# An antibody Fv against a molluscan phosphodiesterase

The target, a phosphodiesterase from Mollusca (possibly a single domain): MGNGSSFEQAKTVFLEINGKEEKIIFSRHTSSRDIHELIAQAANVNKHAIITLRDRNGAHVSVSPTMPQNTSANPYKVHAKDPPAPTGKI

The starting Fv: VH: EVQLVESGGGLVQPGGSLRLSCAASGFNFRFYSIHWVRQAPGKGLEWVASISGGDGSTSYADSVKGRFTISADTSKNTAYLQMNSLRAEDTAVYYCARDPSLGGFPILLYNRRVYWGQGTLVTVSS VL: DIQMTQSPSSLSASVGDRVTITCRASQSIDDDLAWYQQKPGKAPKLLIYSASRLESGVPSRFSGSRSGTDFTLTISSLQPEDFATYYCQQSKSLWTFGQGTKVEIK

Structure prediction before any mutation:
């Protein structure tokens, strides 16, 4: 039962998605895929969308559990683009 | 968009059973918990049970513990409330609702909004 | 369990009045507090989430605030459509609701 430490190590990151403030919380054990998928859902785009995070200086921030904490005054700006639609039908 | 649709309500005799369904769409089930909340006629809101889409953990109000079972089928994006040994005081409109899962990260806080279905009526009467 | 003590249980007010409803949590819940409006025969409608954030489509006359474990819903100028029952709800742990406040026409 070694699960209590996940909550003790939670990290807070502030985002701007579609012009709106967002606050996410995750742990060092949260996968990059899960963080990416939550951001995609919050941005109302496909879970396979191309997501770019940028800090206040325009520098790239990776979508990962190791991304630096920030402040609400300096959120990472989220840019999301849907992947191309499938061309076929099953 | 996020939608929750309850079904399965009806009239049942004391001691009987019903299974309620909460069909969900517009979100990834594993990031959220589904809650059941009930409201007896003319009364306030009472939380009943929850299930985490992340790790499947469940919680129950003392008033229903041992009689009700919450479950989920992630392939159908649907949660269920199995209600056994029903009593007259279980008569209520039952709502399902969605909130971020405490059993799974990540969690979105600023748009962390509880979404409600429209409810399904359960009447327990002789 | 976290208890939510909501007051008053009912109030009478006139159109245009400023209305204040309070909830007190039995322990810290940070900003994990929502306010709902409910009319007879309808599901609860979210007004305020995260203690002070206005839900989309909700008129700006509604506002929420927090001081420690005390939470306040304010309607700055009551309108005819605001006569309803209001509930607070905490989501820090197992959900609990305030007992409700019925706002009636005077």
């Amino acid at each position: 039962m070694g699960n209590g430490s996940s909550f003790e190590q939670a990290k807070t990151v502030f985002l701007e998605i579609n012009g709106k403030e967002e606050k996410i919380i995750f742990s060092r054990h949260t996968s990059s895929r899960d963080i990416h998928e939550l951001i995609a859902q919050a941005a109302n785009v496909n879970k396979h969308a191309i997501i770019t995070l940028r800090d206040r200086n325009g520098a790239h921030v990776s979508v990962s559990p190791t991304m630096p904490q920030n402040t609400s005054a300096n959120p990472y700006k989220v840019h999301a683009k849907d992947p191309p639609a499938p061309t076929g039908k099953i | 968009e996020v939608q929750l649709v309850e079904s399965g309500g009806g009239l049942v005799q004391p001691g009987g059973s019903l299974r309620l369904s909460c069909a969900a769409s517009g979100f990834n089930f594993r990031f959220y918990s589904i809650h059941w909340v009930r409201q007896a006629p003319g009364k306030g809101l009472e939380w009943v049970a929850s299930i985490s889409g992340g790790d499947g953990s469940t919680s129950y109000a003392d008033s229903v513990k041992g009689r009700f079972t919450i479950s989920a089928d992630t392939s159908k994006n649907t949660a269920y409330l199995q209600m056994n040994s029903l009593r007259a005081e279980d008569t209520a409109v039952y709502y399902c609702a969605r909130d971020p899962s405490l059993g799974g990260f990540p969690i979105l806080l600023y748009n962390r909004r509880v979404y409600w279905g429209q409810g399904t009526l359960v009447t327990v009467s002789s | 369990d976290i208890q939510m003590t909501q007051s008053p249980s009912s109030l009478s007010a006139s159109v245009g009045d400023r209305v204040t409803i309070t909830c007190r949590a039995s322990q810290s819940i940070d900003d994990d507090l929502a306010w709902y409006q409910q009319k007879p025969g309808k599901a609860p409608k979210l007004l305020i989430y995260s203690a002070s954030r206005l839900e989309s489509g909700v008129p700006s006359r509604f506002s929420g605030s927090r001081s420690g474990t005390d939470f306040t819903l304010t309607i700055s100028s009551l309108q005819p459509e605001d006569f309803a029952t209001y509930y607070c709800q905490q989501s820090k742990s197992l959900w609990t609701f305030g007992q409700g406040t019925k706002v009636e026409i005077k």

The site combines a strand running through Glu21, Glu22, Lys23 and Ile25 with a helix bearing Asp34, Glu37, Leu38 and Gln41. It offers acidic side chains, nonpolar patches and backbone groups available for hydrogen bonding. Initially, CDR-H1 faces the helix, while CDR-H3 and one VL arginine meet the strand.

Antibody residues are marked VH or VL and numbered sequentially along each chain; unmarked residues belong to the target. All structures, and all gains or losses in binding, are computed rather than measured.

## Round 1: VL R53K

With lysine replacing arginine in CDR-L2, the design scores far above the start. The salt bridge to Glu21 dwindles to a glancing contact, but VH Phe105 now packs against Ala10, and the backbones of VH Tyr110 and VH Asn111 hydrogen-bond to Glu22. The smaller cation may let CDR-H3 settle better. This becomes the current lead.

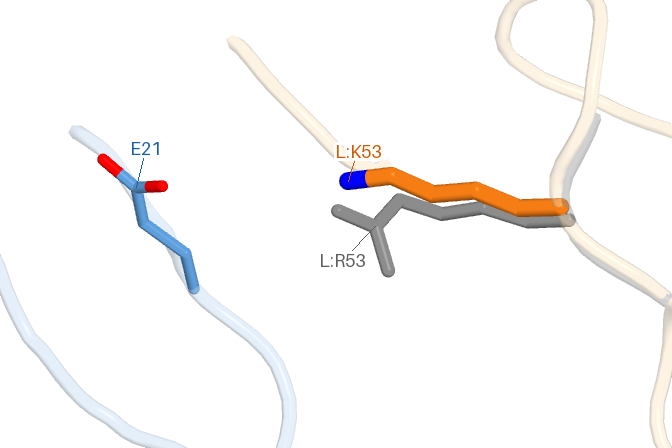
VL R53K near Glu21, with the old binder overlaid on the new pose (old side chain gray, new orange, target residues blue). Each close-up shows one of several predicted models, with close polar atoms joined by dashes; a bond that most other predictions lack is treated as absent in the text.

## Round 2: VH Y32W and Y110L

Predicted affinity falls with this pair, and the lead stands. VH Trp32 hydrogen-bonds to Gln41, which tyrosine only grazed. VH Leu110 keeps the strand contacts but loses Phe14, perhaps a costly loss in this pose, although the two effects cannot be separated.

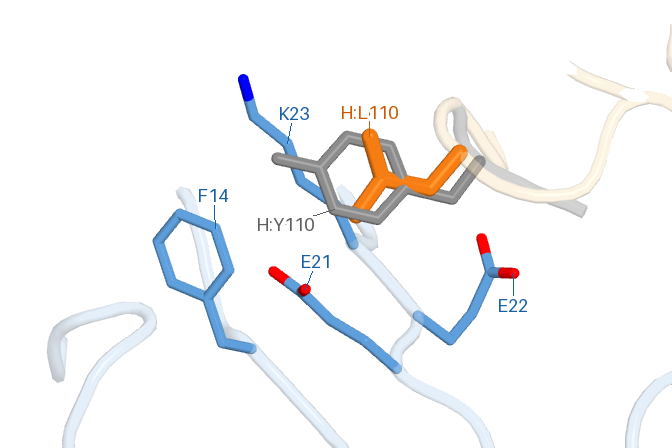
VH Y110L with Phe14, Glu21, Glu22 and Lys23.

## Round 3: VH Y32W, F105Y, I107V and N111Y

The modelled interface improves, and all four substitutions are carried forward. The pose shifts: VH Val107 nestles among Phe26, Thr30, Asp34, Ile35 and Leu38, while VH Leu108 takes over its position's backbone pairing with Ile25. VH Tyr105 leaves Ala10 and the Ile25–Ser27 stretch to hydrogen-bond with Asp34, and VH Trp32 bonds to Gln41. VH Tyr111 lies along Glu21, Glu22 and Lys23, hydrogen-bonding to Glu21. Together these changes apparently outweigh losses that include the salt bridge from VH Arg30 to Asp34.

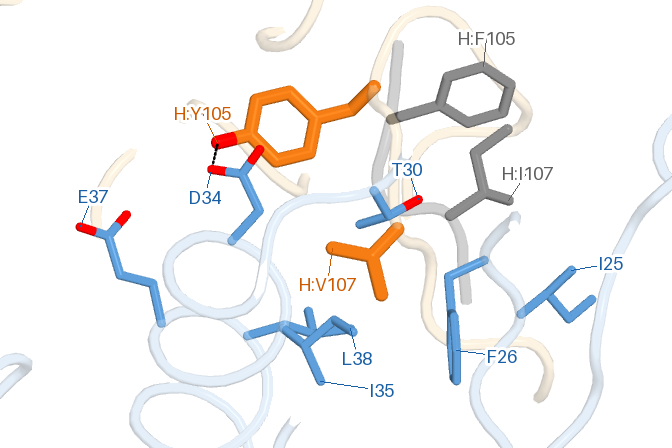
VH I107V and F105Y near Phe26, Asp34 and Leu38, with the old binder overlaid on the new pose.

## Round 4: VH Y111N

Restoring asparagine makes predicted affinity fall sharply. VH Asn111 hydrogen-bonds to Glu21 and Glu22 but packs only against Glu22. The pose shifts again, and VH Tyr105 loses Asp34. Tyrosine stays: its broad ring probably steadies the loop in a way that a small amide cannot.

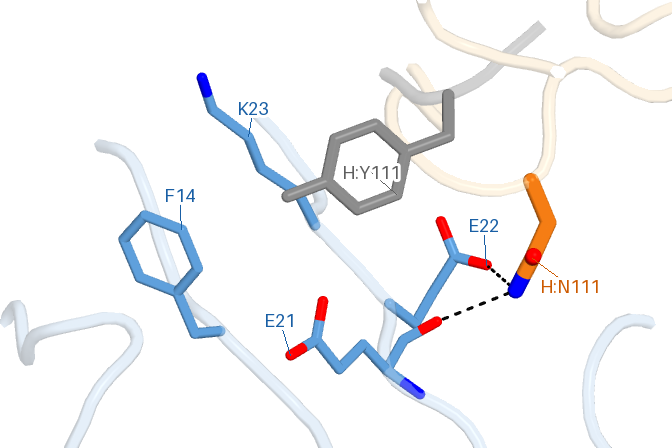
VH Y111N with Phe14, Glu21, Glu22 and Lys23.

## Round 5: VH N28G and Y110L

This pair scores above the current lead and replaces it. VH Gly28 gives up a hydrogen bond to Gln41, and VH Tyr105 loses Asp34, but VH Arg30 regains its salt bridge there. VH Leu110 preserves tyrosine's backbone pairing with Lys23 and its packing on Lys23 and Ile25. Unlike in round 2, there is no Phe14 contact to lose, which may explain why leucine is now tolerated.

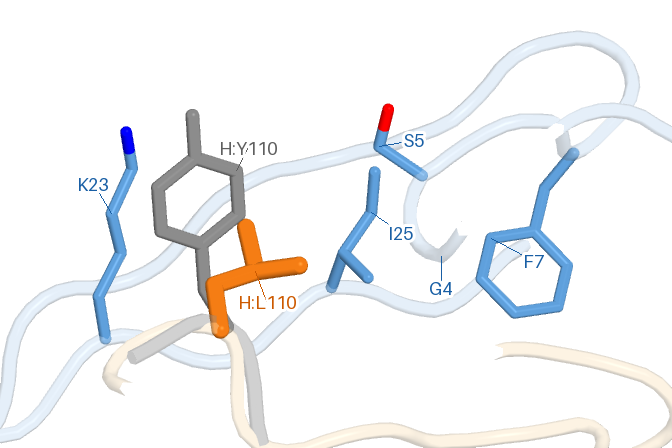
VH Y110L with Phe7, Lys23 and Ile25.

## Round 6: VH F31R, W32Y, L108S and L110R

The modelled interface deteriorates markedly, so none of the four is kept. VH Arg31 and VH Arg110 form salt bridges to Glu37 and Glu22, and VH Ser108 hydrogen-bonds to Glu22. However, the pose shifts, both backbone pairings with the strand vanish, and packing on Phe7, Ile25 and Leu38 is lost at these positions. VH Tyr32 only brushes Gln41. Charge complementarity seems a poor exchange for that close fit.

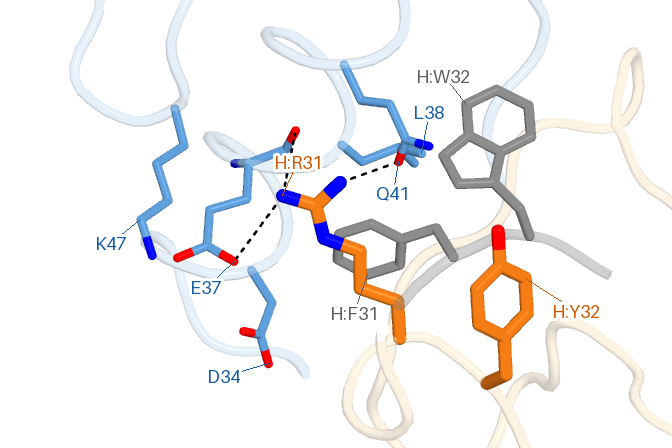
VH F31R and W32Y with Asp34, Glu37, Leu38 and Gln41.

## Round 7: VH L102R, G103Y, P106A and L108Y

Predicted affinity rises, making this the current lead. VH Tyr108 keeps the Phe7 contact and the backbone pairing with Ile25, and its larger side chain also packs on Ile25. VH Ala106 retains proline's hold on Thr30 but not on Asp34. VH positions 102 and 103 make no lasting target contact before or after. The added packing is a plausible cause, though no substitution is isolated.

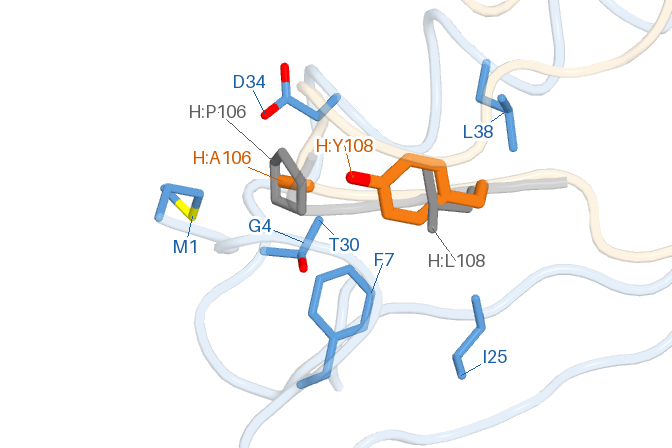
VH L108Y and P106A with Phe7, Ile25, Thr30 and Asp34.

## Round 8: VH F31R

Arginine at this CDR-H1 position scores below the current lead and is dropped. It packs on Leu38 and Gln41, as phenylalanine does, but loses Glu37 and forms no salt bridge. Neighbouring VH Arg30 also loses Asp34. A flat ring appears to suit this helix face better than a second flexible cation.

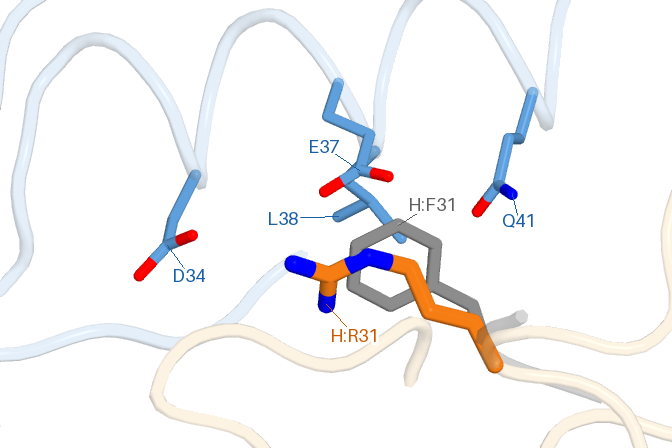
VH F31R with Asp34, Glu37, Leu38 and Gln41.

## Round 9: VH G26S, A106M, R113F and VL K53Y

Predicted affinity falls steeply, and the lead is unchanged. No reliable pose emerges, so the new contacts are unknown. In the lead, VH Gly26 skims Asn44, VH Ala106 rests on Thr30, and VH Arg113 and VL Lys53 form salt bridges to Glu22 and Glu21. Removing both cations facing these glutamates may be responsible.

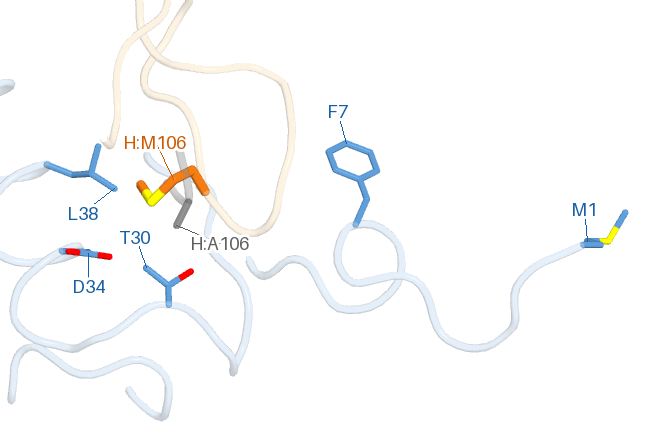
VH A106M with Phe7, Thr30, Asp34 and Leu38.

## Round 10: VH R30N and Y111N

The two asparagines score far below the current lead and are discarded. Neutral VH Asn30 cannot replace the salt bridges to Asp34 and Glu37. VH Asn111 packs only on Glu22 and bonds to the Glu21 backbone, while VH Tyr108 loses Phe7. Both helix and strand thus lose contacts.

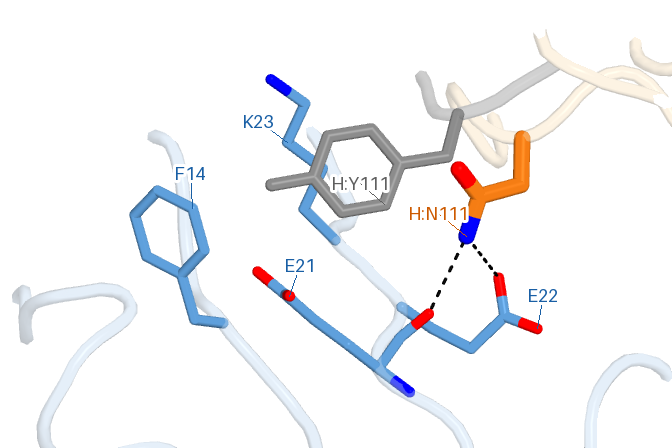
VH Y111N with Phe14, Glu21, Glu22 and Lys23.

## Round 11: VH F27Y, L109F, Y111H and R113T

With these four, the modelled interface deteriorates severely and no pose can be trusted. The lead, which stands, has VH Phe27 at the rim and VH Leu109 tucked against Glu22, Leu38 and Ala42. Phenylalanine might crowd that space, but losing the VH Tyr111 ring or the VH Arg113 charge could equally be the cause.

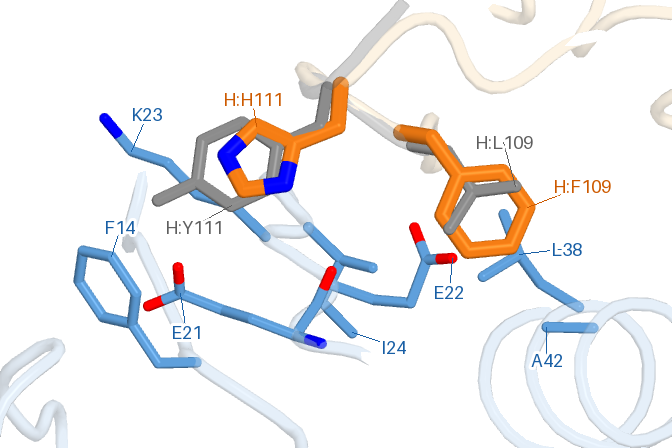
VH L109F and Y111H with Glu21, Glu22, Lys23, Leu38 and Ala42.

## Round 12: VH Y111N

Made alone on the current lead, this substitution scores below it. Only a hydrogen bond to the Glu21 backbone remains, without packing along the strand, so tyrosine is retained. The drop is smaller than in round 10, suggesting that VH R30N carries its own cost.

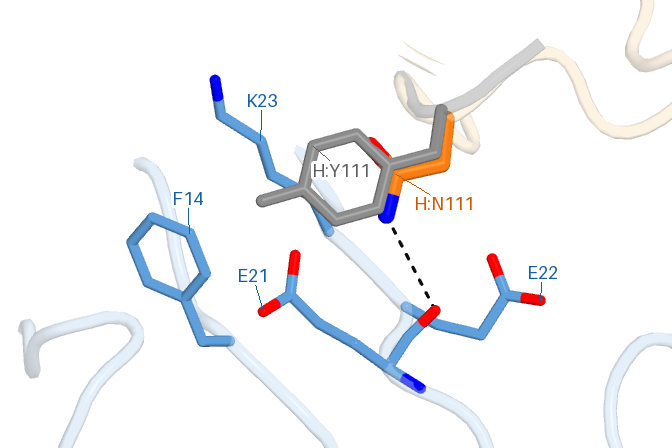
VH Y111N with Phe14, Glu21, Glu22 and Lys23.

## Round 13: VH G28N, F31Y, L110R and VL S93Y

Predicted affinity falls, and the set is not adopted. VH Asn28 adds hydrogen bonds to Glu37 and Gln41, and VH Tyr31 to Asp34 and Glu37. VH Arg110 keeps leucine's contacts, while VL Tyr93 stays clear of the target. VH Arg113 approaches the like-charged Lys20, but the contacts otherwise do little to explain the decline.

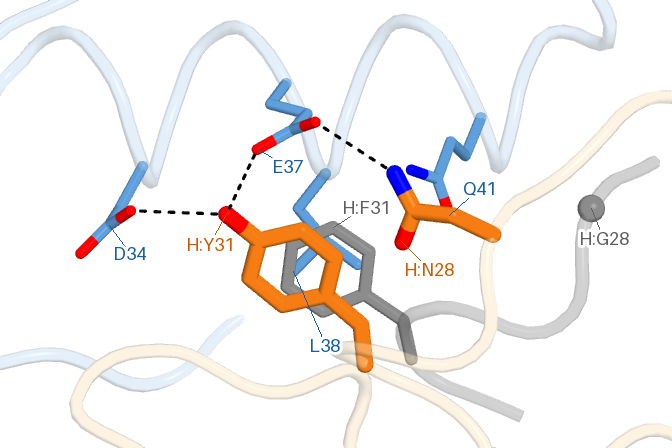
VH F31Y and G28N with Asp34, Glu37, Leu38 and Gln41.

## Round 14: VH R30K, R102K, Y111N and VL Y49F

This combination scores far below the current lead, which is kept. VH Lys30 preserves both salt bridges, VH Lys102 remains away from the target, and framework VL Phe49 loses a faint Glu21 contact. VH Asn111 again forfeits the strand packing. The contacts leave unclear why the loss exceeds that of round 12.

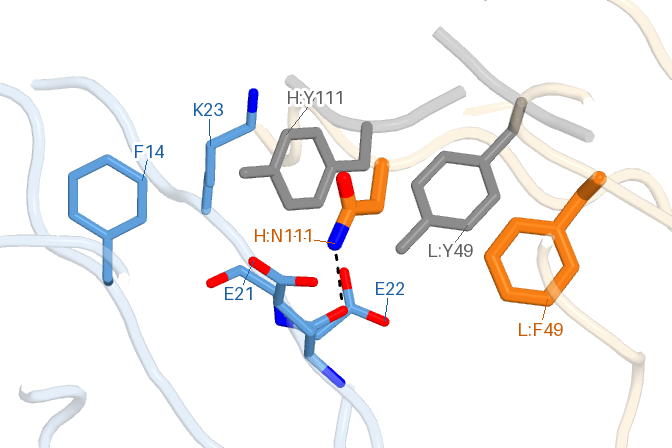
VH Y111N and VL Y49F with Glu21, Glu22 and Lys23.

## Round 15: VH R30H, Y103N, V107S and L110R

A large fall in predicted affinity leaves the lead in place and yields no dependable pose. Histidine, mostly uncharged, is probably a weak partner for Asp34 and Glu37. Serine would put a polar group where VH Val107 meets Phe26 and Leu38. Neither explanation can be separated from the other substitutions.

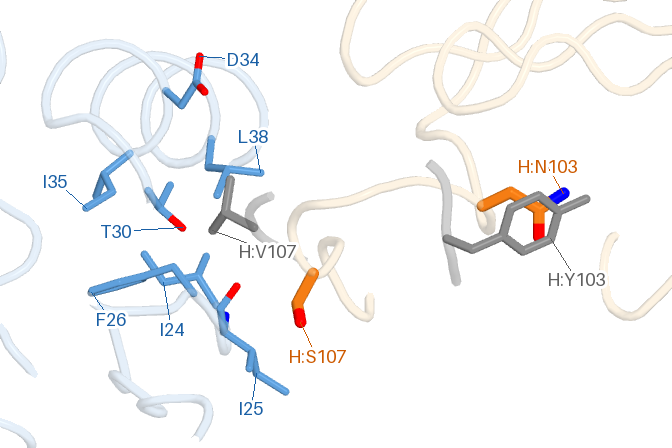
VH V107S and Y103N with Phe26, Asp34, Ile35 and Leu38.

## Round 16: VH R30H, Y103F, Y108F and Y111F

The modelled interface deteriorates greatly, and these substitutions are rejected. VH Phe108 reproduces tyrosine's contacts, and VH Phe103 just reaches Asn3. VH Phe111 keeps its packing but lacks the hydroxyl that bonds to Glu21, while VH His30 loses both salt bridges. These missing polar contacts are the likeliest cause.

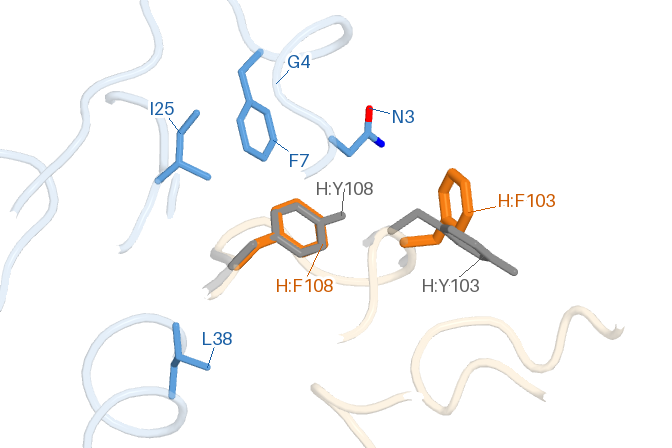
VH Y108F and Y103F with Asn3, Phe7 and Ile25.

## What the target wants

The best design comes from round 7; it scores far above the start and has a confidently predicted interface.

Its sequence: VH: EVQLVESGGGLVQPGGSLRLSCAASGFGFRFWSIHWVRQAPGKGLEWVASISGGDGSTSYADSVKGRFTISADTSKNTAYLQMNSLRAEDTAVYYCARDPSRYGYAVYLLYRRVYWGQGTLVTVSS VL: DIQMTQSPSSLSASVGDRVTITCRASQSIDDDLAWYQQKPGKAPKLLIYSASKLESGVPSRFSGSRSGTDFTLTISSLQPEDFATYYCQQSKSLWTFGQGTKVEIK

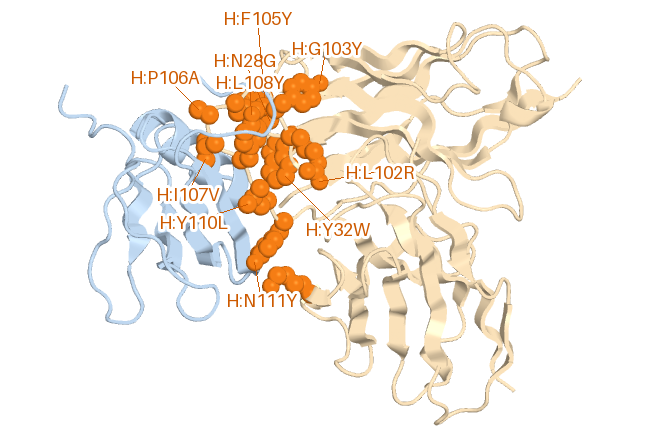
The whole final complex, with the target pale blue, the binder pale orange and side chains that differ from the start as orange spheres.

The predictions favor a CDR-H3 that pairs its backbone with Ile25 and Lys23, through VH Tyr108 and VH Leu110, and covers the nearby nonpolar surface. Aliphatic VH Val107 and VH Leu109 meet Leu38, an aromatic at VH 108 covers Phe7 and Ile25, and small VH Ala106 rests on Thr30. Single substitutions give the clearest support to tyrosine over asparagine at VH 111, phenylalanine over arginine at VH 31, and lysine over arginine at VL 53.

Around this core, the models favor cations facing the acids: VH Arg30 at Asp34 and Glu37, VH Arg113 at Glu22, and VL Lys53, which in the best design forms a salt bridge to Glu21. VH Trp32 supplies a hydrogen bond to Gln41. Evidence for these roles comes mostly from combined substitutions. The predictions argue against removing those charges, shrinking VH Tyr111, or trading ring packing and backbone pairing for extra salt bridges or side-chain hydrogen bonds.